A binder for this DNA-binding response regulator from Flavobacteriaceae faces two kinds of chemistry at once. The site has a patch of valine and aromatic side chains, which favors being shielded from water, bordered by aspartates and glutamates, whose charges are costly to bury without a partner. All structures and binding outcomes described here come from computation, not measurement.

Target sequence: MPQKNNLHIIIAEDDNDDADVIFETFNQNPNFGKVSLVANGEELLNYLKDTANESPDVILTDINMPIVDGIEALQQILNNSDLKDIPCFVYSTSINPSYKEKCDDLGVKAYLIKPYSFEAFAEIPKTILSIIQA

Starting design, a 67-residue minibinder: QMSREERELLAEIKRLARELGGEYNSVVYELEYIAERAGEEEEPRVQLRLRFYLRMFRRELRKRQRQ

The predicted pose of the binder on its target:
């Protein structure tokens, strides 16, 4: 598979402080040339459906967001023939077995736990890369 | 030498760590050590690390207040 050092990730996160941290974590990784940030599932869906936008290579979303939550957004994405092939990831503070099962059924690539150490958190971009390039 | 922003972040981190009962004191010591020794090239990474723990401590405190 050809090396692509210009990946575009879109991240849905409603907490501004969490959004700033995750944005900078990906922005500091040289494999991600563009990092887009949206505040909820509705904005995520609008971004993806707007034909003026280039499709991202990766979607990362939190679950608990206002307006349209992450599971709701993922259902629409993964059931849409134009969008279903974009690899989707979820990250959360803990595993909810019901949400984990639903994410697996939808075809989410991984359900990631927000780590308690910076070292583990800073590895999230590499973890996502290894899964999408496998 | 720490920047003003790093000093302010670390001060808040220390305050939150005290509210959490000292469980994270070793992390706070490590953060202070790193921030004091970082050069200009390392500053963005150090600031990201400080912001990460600030967010994590805030989240931990909110969780305990709801229990």
């Amino acid at each position: 598979m050809p090396q692509k050092n210009n990946l575009h990730i879109i991240i849905a996160e409603d907490d501004n402080d969490d959004a700033d941290v995750i944005f900078e974590t990906f922005n500091q990784n040289p494999n991600f040339g563009k990092v887009s940030l949206v505040a909820n599932g509705e904005e995520l869906l609008n971004y993806l459906k707007d034909t003026a936008n280039e499709s991202p290579d990766v979607i990362l979303t939190d679950i608990n967001m206002p307006i349209v939550d992450g599971i709701e957004a993922l259902q629409q994405i993964l059931n849409n023939s134009d969008l279903k092939d974009i690899p989707c990831f979820v990250y959360s503070t803990s595993i909810n077995p019901s949400y984990k099962e639903k994410c697996d059924d939808l075809g989410v690539k991984a359900y990631l736990i927000k780590p308690y150490s910076f070292e583990a958190f800073a590895e999230i971009p590499k973890t996502i890369l290894s899964i999408i390039q496998a | 030498q720490m920047s003003r922003e790093e000093r302010e972040l670390l001060a808040e981190i220390k305050r939150l760590a005290r509210e959490l009962g000292g469980e994270y004191n070793s992390v706070v010591y490590e953060l202070e050590y790193i921030a004091e020794r970082a050069g200009e090239e390392e500053e963005p990474r150090v600031q990201l690390r400080l912001r990460f723990y600030l967010r994590m401590f805030r989240r931990e405190l909110r969780k305990r207040q709801r229990q």

The binder meets the site with its third helix. Its Arg45, Leu48, Arg49, Phe52 and Tyr53 gather around the target's Phe118, while its Met56 and Glu60 rest against the target's Tyr116. Binder arginines 49, 55, 58 and 59 form salt bridges with the acidic border. Each candidate is made by changing binder residues in the current lead, initially this starting design, and is compared with that lead.

## Candidate 1: two aromatics and a lysine

With Phe52→Ile, Tyr53→Leu and Lys63→Tyr, the binder is predicted to bind much more weakly. In the current lead, Phe52 touches the target's Val21, Tyr116, Ser117, Phe118 and Phe121, and Tyr53 hydrogen bonds to the backbone of target Phe118. Lys63 only grazes the site. The candidate cannot be placed reliably, so its contacts are unknown, but branched aliphatic groups probably replace broad rings poorly, and leucine has no hydroxyl to offer.

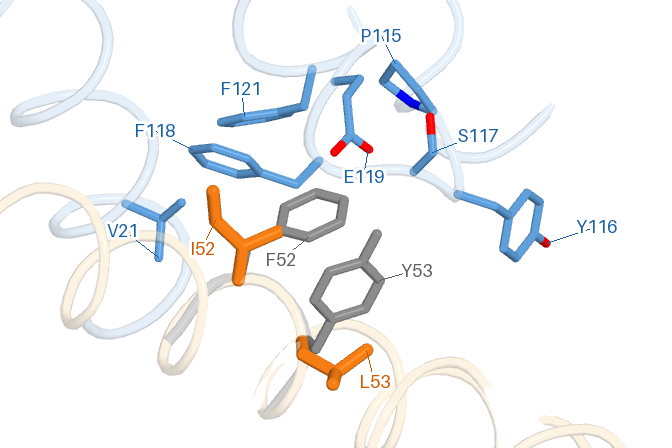
Phe52→Ile and Tyr53→Leu laid onto the lead's pose, with old side chains in gray, new ones in orange, and target residues including Val21, Phe118 and Phe121 in blue. Each close-up shows one of several predicted models, with close polar atoms joined by dashes; the text counts only contacts that most of the models share.

## Candidate 2: four charges made neutral

Glu8→Ala, Glu43→Gln, Arg45→Gln and Arg49→Met give a design that is predicted to bind more weakly. Neither glutamate has a lasting contact in the current lead, whereas both arginines lie against target Phe118 and Arg49 pairs with target Glu119. No dependable pose emerges. Methionine cannot keep that salt bridge, which may account for part of the loss.

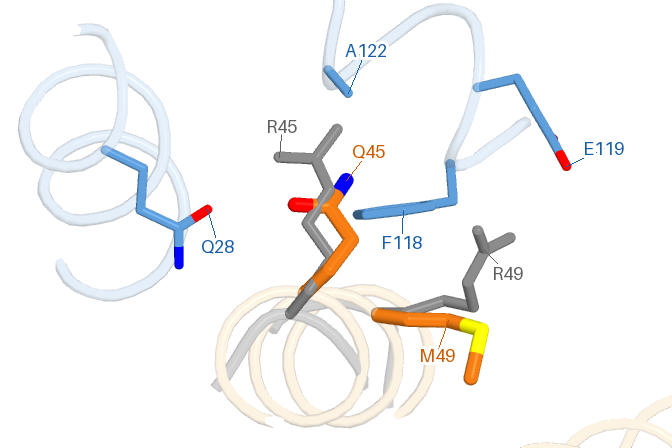
Arg45→Gln and Arg49→Met near the target's Gln28, Phe118 and Glu119.

## Candidate 3: one change in each helix

This candidate carries Arg4→Pro, Tyr33→Arg and Glu60→Ala, and is predicted to bind more weakly. Of the three original residues, only Glu60 steadily engages the target, touching its Tyr116 and hydrogen bonding to it. Alanine's methyl group cannot make that bond. The new placement is uncertain, however, and the other two changes could act through the binder's own fold.

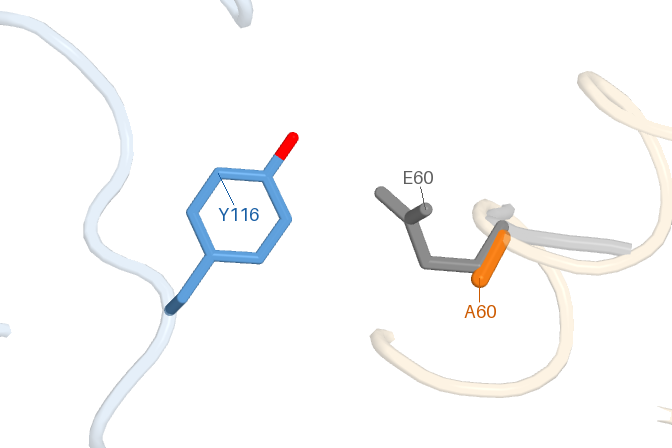
Glu60→Ala laid onto the lead's pose beside the target's Tyr116.

## Candidate 4: positions 48, 53, 55 and 59

Combining Leu48→Phe, Tyr53→Gln, Arg55→Glu and Arg59→Gln, this binder is predicted to bind far more weakly. In the current lead, Arg55 pairs with the target's Asp17 and Asp18, and Arg59 with that same Asp18. Removing both positive charges and adding a negative one plausibly causes repulsion. Two neighbors of target Phe118 also change shape, and without a trustworthy pose these effects cannot be separated.

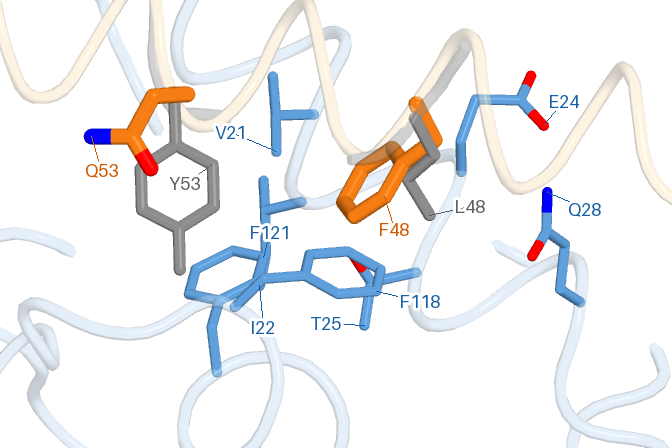
Leu48→Phe and Tyr53→Gln laid onto the lead's pose, with the target's Val21, Glu24 and Phe118.

## Candidate 5: two arginines out, two tyrosines in

After Arg45→Thr, Arg49→Leu, Phe52→Tyr and Glu60→Tyr, the design is predicted to bind much more weakly. Its position on the target is unresolved. Tyrosine adds a hydroxyl where Phe52 sits among largely nonpolar target residues, possibly leaving a polar group without a partner. Leucine at 49 also rules out the salt bridge to target Glu119.

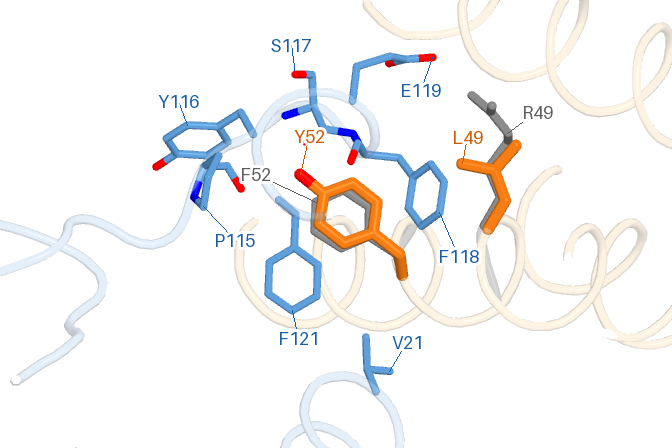
Phe52→Tyr and Arg49→Leu laid onto the lead's pose, near the target's Phe118, Glu119 and Phe121.

## Candidate 6: positions 48, 52 and 58

Leu48→His, Phe52→Trp and Arg58→Asp produce a binder predicted to bind far more weakly. No reliable complex is found, but the old contacts suggest a cost for each change. Histidine is more polar than the leucine that covers target Val21 and Phe118, tryptophan may be too large for the space Phe52 fills, and aspartate turns the partner of target Asp17 into a like charge.

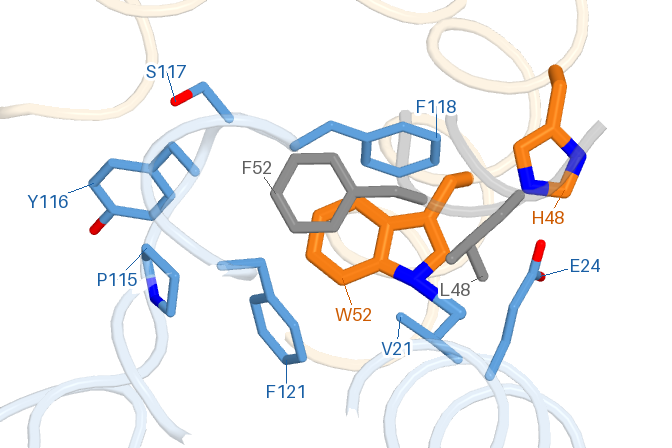
Phe52→Trp and Leu48→His with the target's Val21, Glu24, Phe118 and Phe121.

## Candidate 7: three basic positions

A design with Arg45→Met, Arg49→Phe and Lys63→Arg is predicted to bind much more weakly. Both original arginines contact target Phe118, so nonpolar replacements might seem suitable, yet the candidate finds no convincing pose. Arginine offers a hydrocarbon stem with a charged tip, which may better suit a spot where that ring adjoins target Glu119.

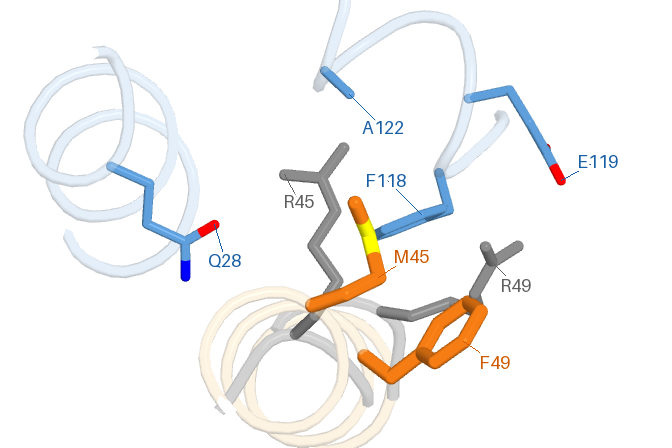
Arg45→Met and Arg49→Phe beside the target's Gln28, Phe118 and Glu119.

## Candidate 8: three new rings

The changes are Leu48→Tyr, Arg55→His and Glu60→Tyr, and the result is predicted to bind far more weakly. In the current lead, Leu48 fits against the target's Val21, Glu24 and Phe118, where a long, rigid tyrosine could be crowded. The candidate also replaces the side chains that bond to target Asp17, Asp18 and Tyr116. What the new rings touch remains unknown.

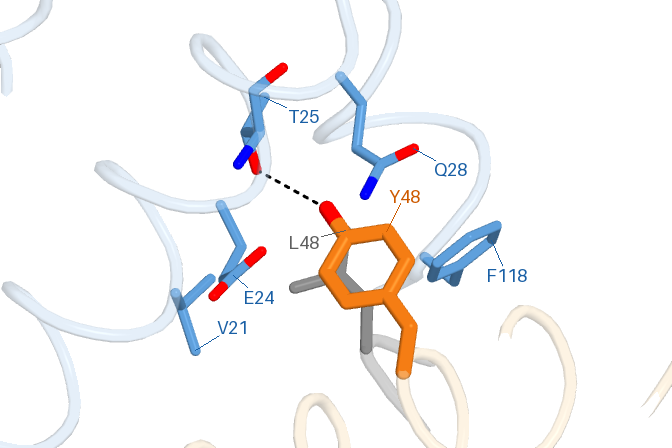
Leu48→Tyr among the target's Val21, Glu24, Thr25 and Phe118.

## Candidate 9: positions 48, 49, 52 and 55

With Leu48→Tyr, Arg49→Lys, Phe52→Ala and Arg55→Lys, the binder is predicted to bind much more weakly. The lysines preserve charge, so shape is the likelier explanation, although no firm pose confirms it. Alanine removes the Phe52 ring that spans the target's nonpolar patch, and tyrosine again adds bulk at binder position 48.

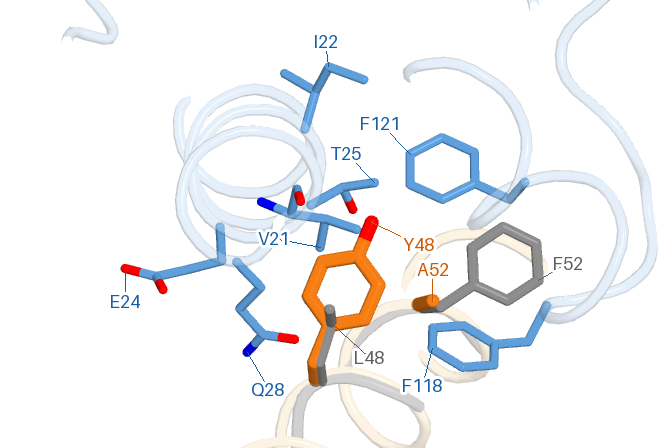
Phe52→Ala and Leu48→Tyr laid onto the lead's pose, with the target's Val21, Phe118 and Phe121.

## Candidate 10: an arginine and three alanines

Tyr29→Arg, Glu41→Ala, Arg55→Ala and Lys63→Ala give a design predicted to bind much more tightly. It becomes the current lead, and all four changes carry forward. Positions 29 and 41 have no persistent target contact before or after, and position 63 loses its faint touch on target Tyr116. Ala55 still rests on target Asp17, but gives up the arginine's contact with target Val21 and its salt bridges to target Asp17 and Asp18.

These lost contacts do not explain the gain. A small residue at 55 may let the helix settle better, and the new lead does show binder Arg62 pairing with target Asp15 and binder Arg45 hydrogen bonding to target Gln28. Still, no single change can take the credit.

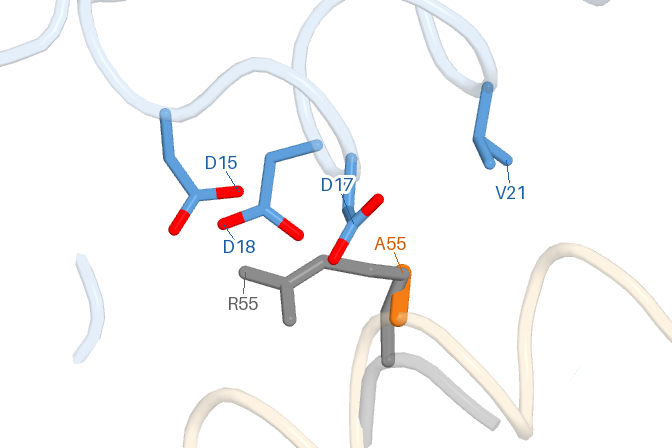
Arg55→Ala facing the target's Asp15, Asp17, Asp18 and Val21.

## Candidate 11: positions 45, 53 and 55

Carrying Arg45→Pro, Tyr53→Ala and Ala55→Ile, this candidate is predicted to bind far more weakly than the current lead. It removes two side chains that both touch target Phe118 and make hydrogen bonds across the interface. Proline may also disturb the helix, and isoleucine adds nonpolar bulk beside target Asp17, though the pose is too uncertain to tell which matters.

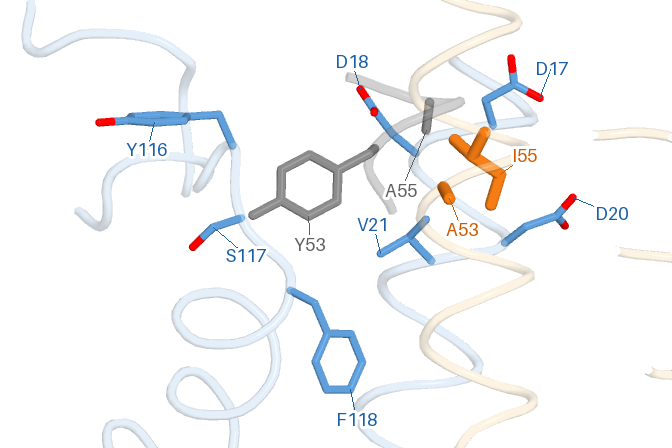
Ala55→Ile and Tyr53→Ala with the target's Asp17, Val21, Ser117 and Phe118.

## Candidate 12: positions 45, 48, 53 and 56

Arg45→Ser, Leu48→Tyr, Tyr53→Asp and Met56→Leu yield a binder predicted to bind much more weakly. In the current lead, the first three positions surround target Phe118 and Met56 lies on target Tyr116. The new contacts cannot be established, but serine and aspartate are probably too short to provide the same cover, and aspartate brings negative charge toward an acidic surface.

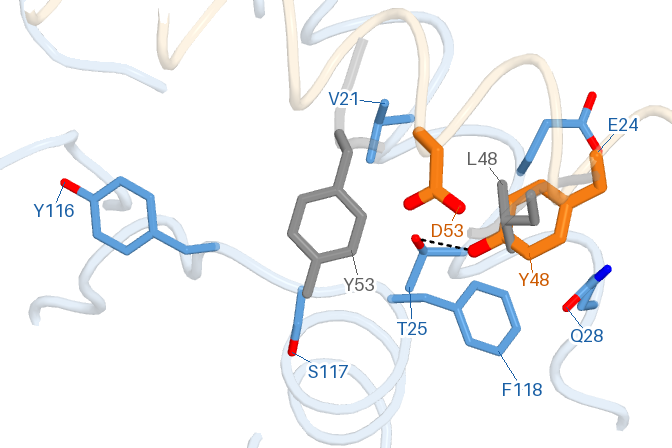
Leu48→Tyr and Tyr53→Asp near the target's Val21, Glu24, Ser117 and Phe118.

## Candidate 13: positions 51, 53, 60 and 62

When Arg51→Met, Tyr53→Arg, Glu60→Phe and Arg62→Lys are made together, the design is predicted to bind far more weakly. No clear pose results. Arg51 only brushes target Val21, and lysine keeps the charge that pairs with target Asp15. Suspicion therefore falls more on losing the Tyr53 ring against target Ser117 and Phe118, and the Glu60 hydrogen bond to target Tyr116.

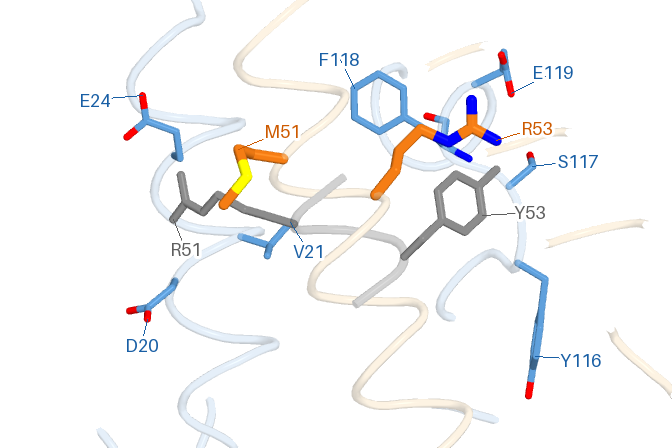
Tyr53→Arg and Arg51→Met laid onto the lead's pose, with the target's Val21, Ser117 and Phe118.

## Candidate 14: positions 1, 5 and 44

With Gln1→Ser, Glu5→Leu and Pro44→Ala, the binder is predicted to bind more tightly. All three changes are kept, making this the current lead. Positions 1 and 5 make no steady contact in either design. Pro44 has none either, but Ala44 forms a backbone hydrogen bond with target Gln28. Proline lacks the amide hydrogen that alanine has, so freeing this donor near the start of the third helix is a plausible cause, though the change is not tested alone.

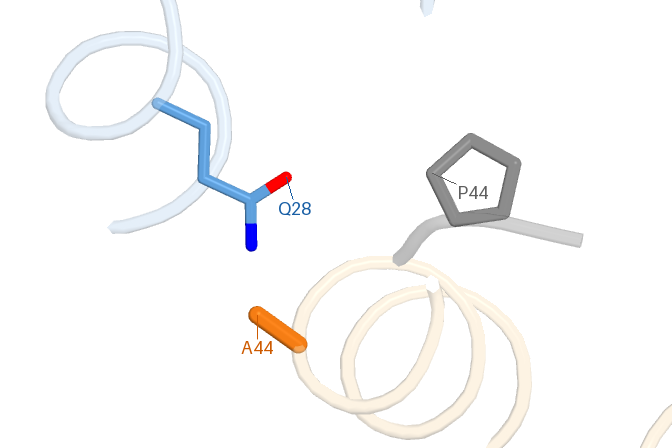
Pro44→Ala beside the target's Gln28, with the earlier binder laid onto the new pose.

## Candidate 15: positions 45, 48, 51 and 52

The design bearing Arg45→Lys, Leu48→Ile, Arg51→Met and Phe52→Asn is predicted to bind much more weakly. Leu48 in the current lead touches the target's Val21, Glu24, Thr25 and Phe118, and isoleucine's different branching may fit less well. The larger chemical shift is at 52, where a small polar amide replaces the central ring. That is the likeliest cause, although the candidate cannot be positioned with confidence.

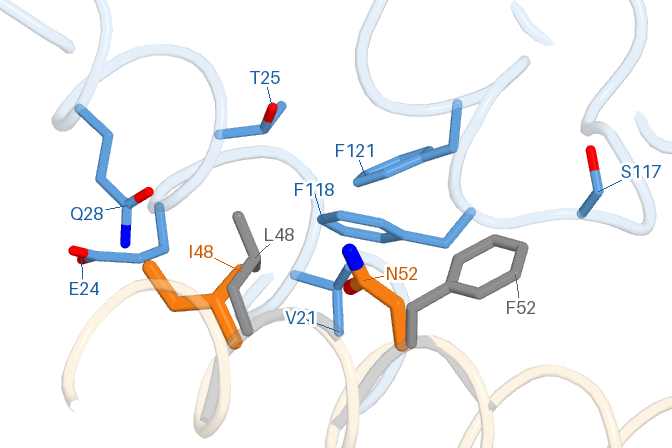
Phe52→Asn and Leu48→Ile laid onto the lead's pose, among the target's Val21, Thr25, Phe118 and Phe121.

## Candidate 16: three arginines and a methionine

Following Arg45→Lys, Arg49→Thr, Met56→Ile and Arg58→Leu, the binder is predicted to bind far more weakly. Its placement is unreliable, but neutral residues at 49 and 58 cannot retain the salt bridges to target Glu119 and Asp17. Threonine and isoleucine also branch close to the backbone, which suits helices less well and may shorten their reach toward target Phe118 and Tyr116.

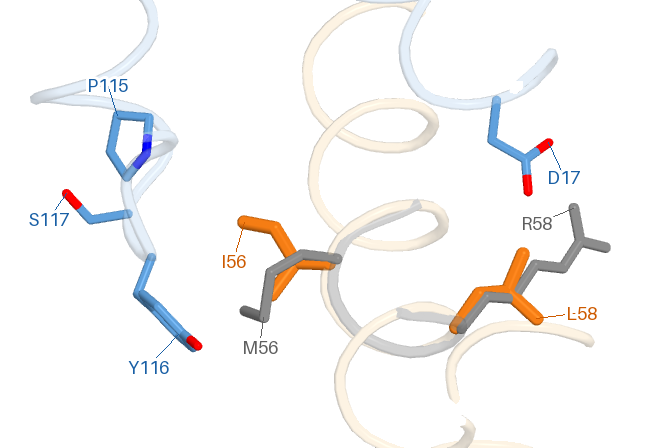
Met56→Ile and Arg58→Leu laid onto the lead's pose, near the target's Asp17 and Tyr116.

## Candidate 17: positions 4, 25, 49 and 55

Arg4→Pro, Asn25→Glu, Arg49→Met and Ala55→Arg make a design that is predicted to bind much more weakly. Binder positions 4 and 25 remain without steady contacts. Met49 still lies on target Phe118 but loses the salt bridge to target Glu119. The restored Arg55 touches the target's Asp17, Asp18 and Val21, pairing with Asp18.

Elsewhere, binder Arg62 gains a salt bridge to target Asp17, while Leu48 loses contact with target Val21 and Tyr53 with target Ser117. This suggests that a long side chain at 55 gains ion pairs at the expense of central packing, though the other changes may share the blame.

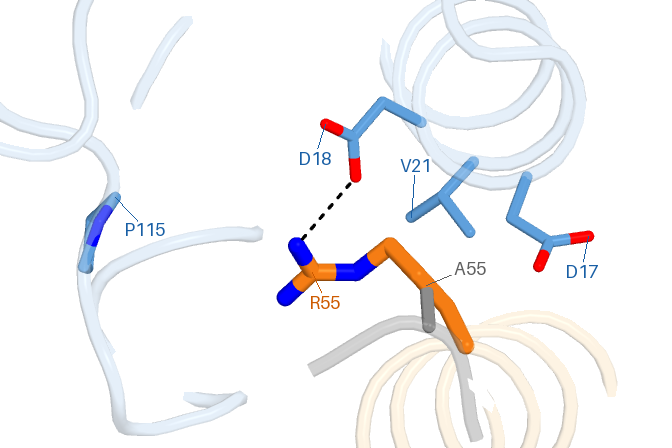
Ala55→Arg with the target's Asp17, Asp18, Val21 and Pro115.

## Candidate 18: positions 44, 45, 52 and 59

This binder has Ala44→Thr, Arg45→Phe, Phe52→Asn and Arg59→His, and is predicted to bind far more weakly. It has no dependable pose. Asparagine again removes the ring that covers the target's nonpolar patch, and a new phenylalanine at 45 evidently does not make up for the combined changes. Histidine, mostly neutral, is also likely a poorer partner than Arg59 for target Asp18.

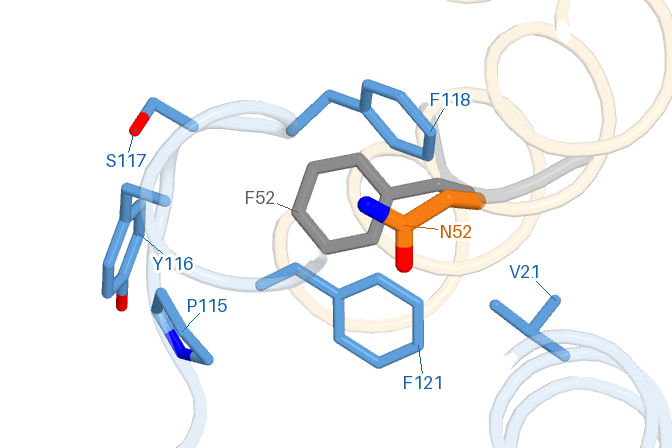
Phe52→Asn laid onto the lead's pose, with the target's Val21, Tyr116, Phe118 and Phe121.

## What the predictions favor

The best design overall is candidate 14, which includes the changes from candidate 10. It is predicted to bind much more tightly than the starting design, and its interface is modelled with confidence.

Final sequence: SMSRLERELLAEIKRLARELGGEYNSVVRELEYIAERAGEAEEARVQLRLRFYLAMFRRELRARQRQ

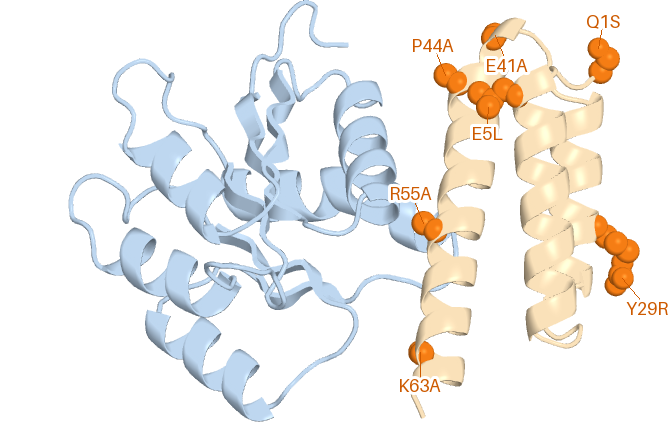
The whole final complex, with the target in pale blue, the binder in pale orange, and side chains that differ from the start as orange spheres.

The predictions favor a helix that presents Leu48, Phe52 and Tyr53 to the patch around the target's Val21 and Phe118: a medium aliphatic side chain, a plain aromatic ring, and a ring able to hydrogen bond to the target backbone. Alongside them, flexible Met56 and hydrogen-bonding Glu60 engage target Tyr116. Arginines suit the border, with binder Arg45 and Arg49 lying against target Phe118, and binder Arg49, Arg58, Arg59 and Arg62 pairing with target Glu119, Asp17, Asp18 and Asp15, respectively. Alanine is favored at binder position 55, where small size seems worth more than extra salt bridges, and at 44, where the backbone bonds to target Gln28.

The predictions argue against resizing the central side chains or making them more polar, adding bulk at 55, and replacing the border arginines with neutral or acidic residues. Because every candidate changes several residues at once, each of these preferences is an inference from combinations.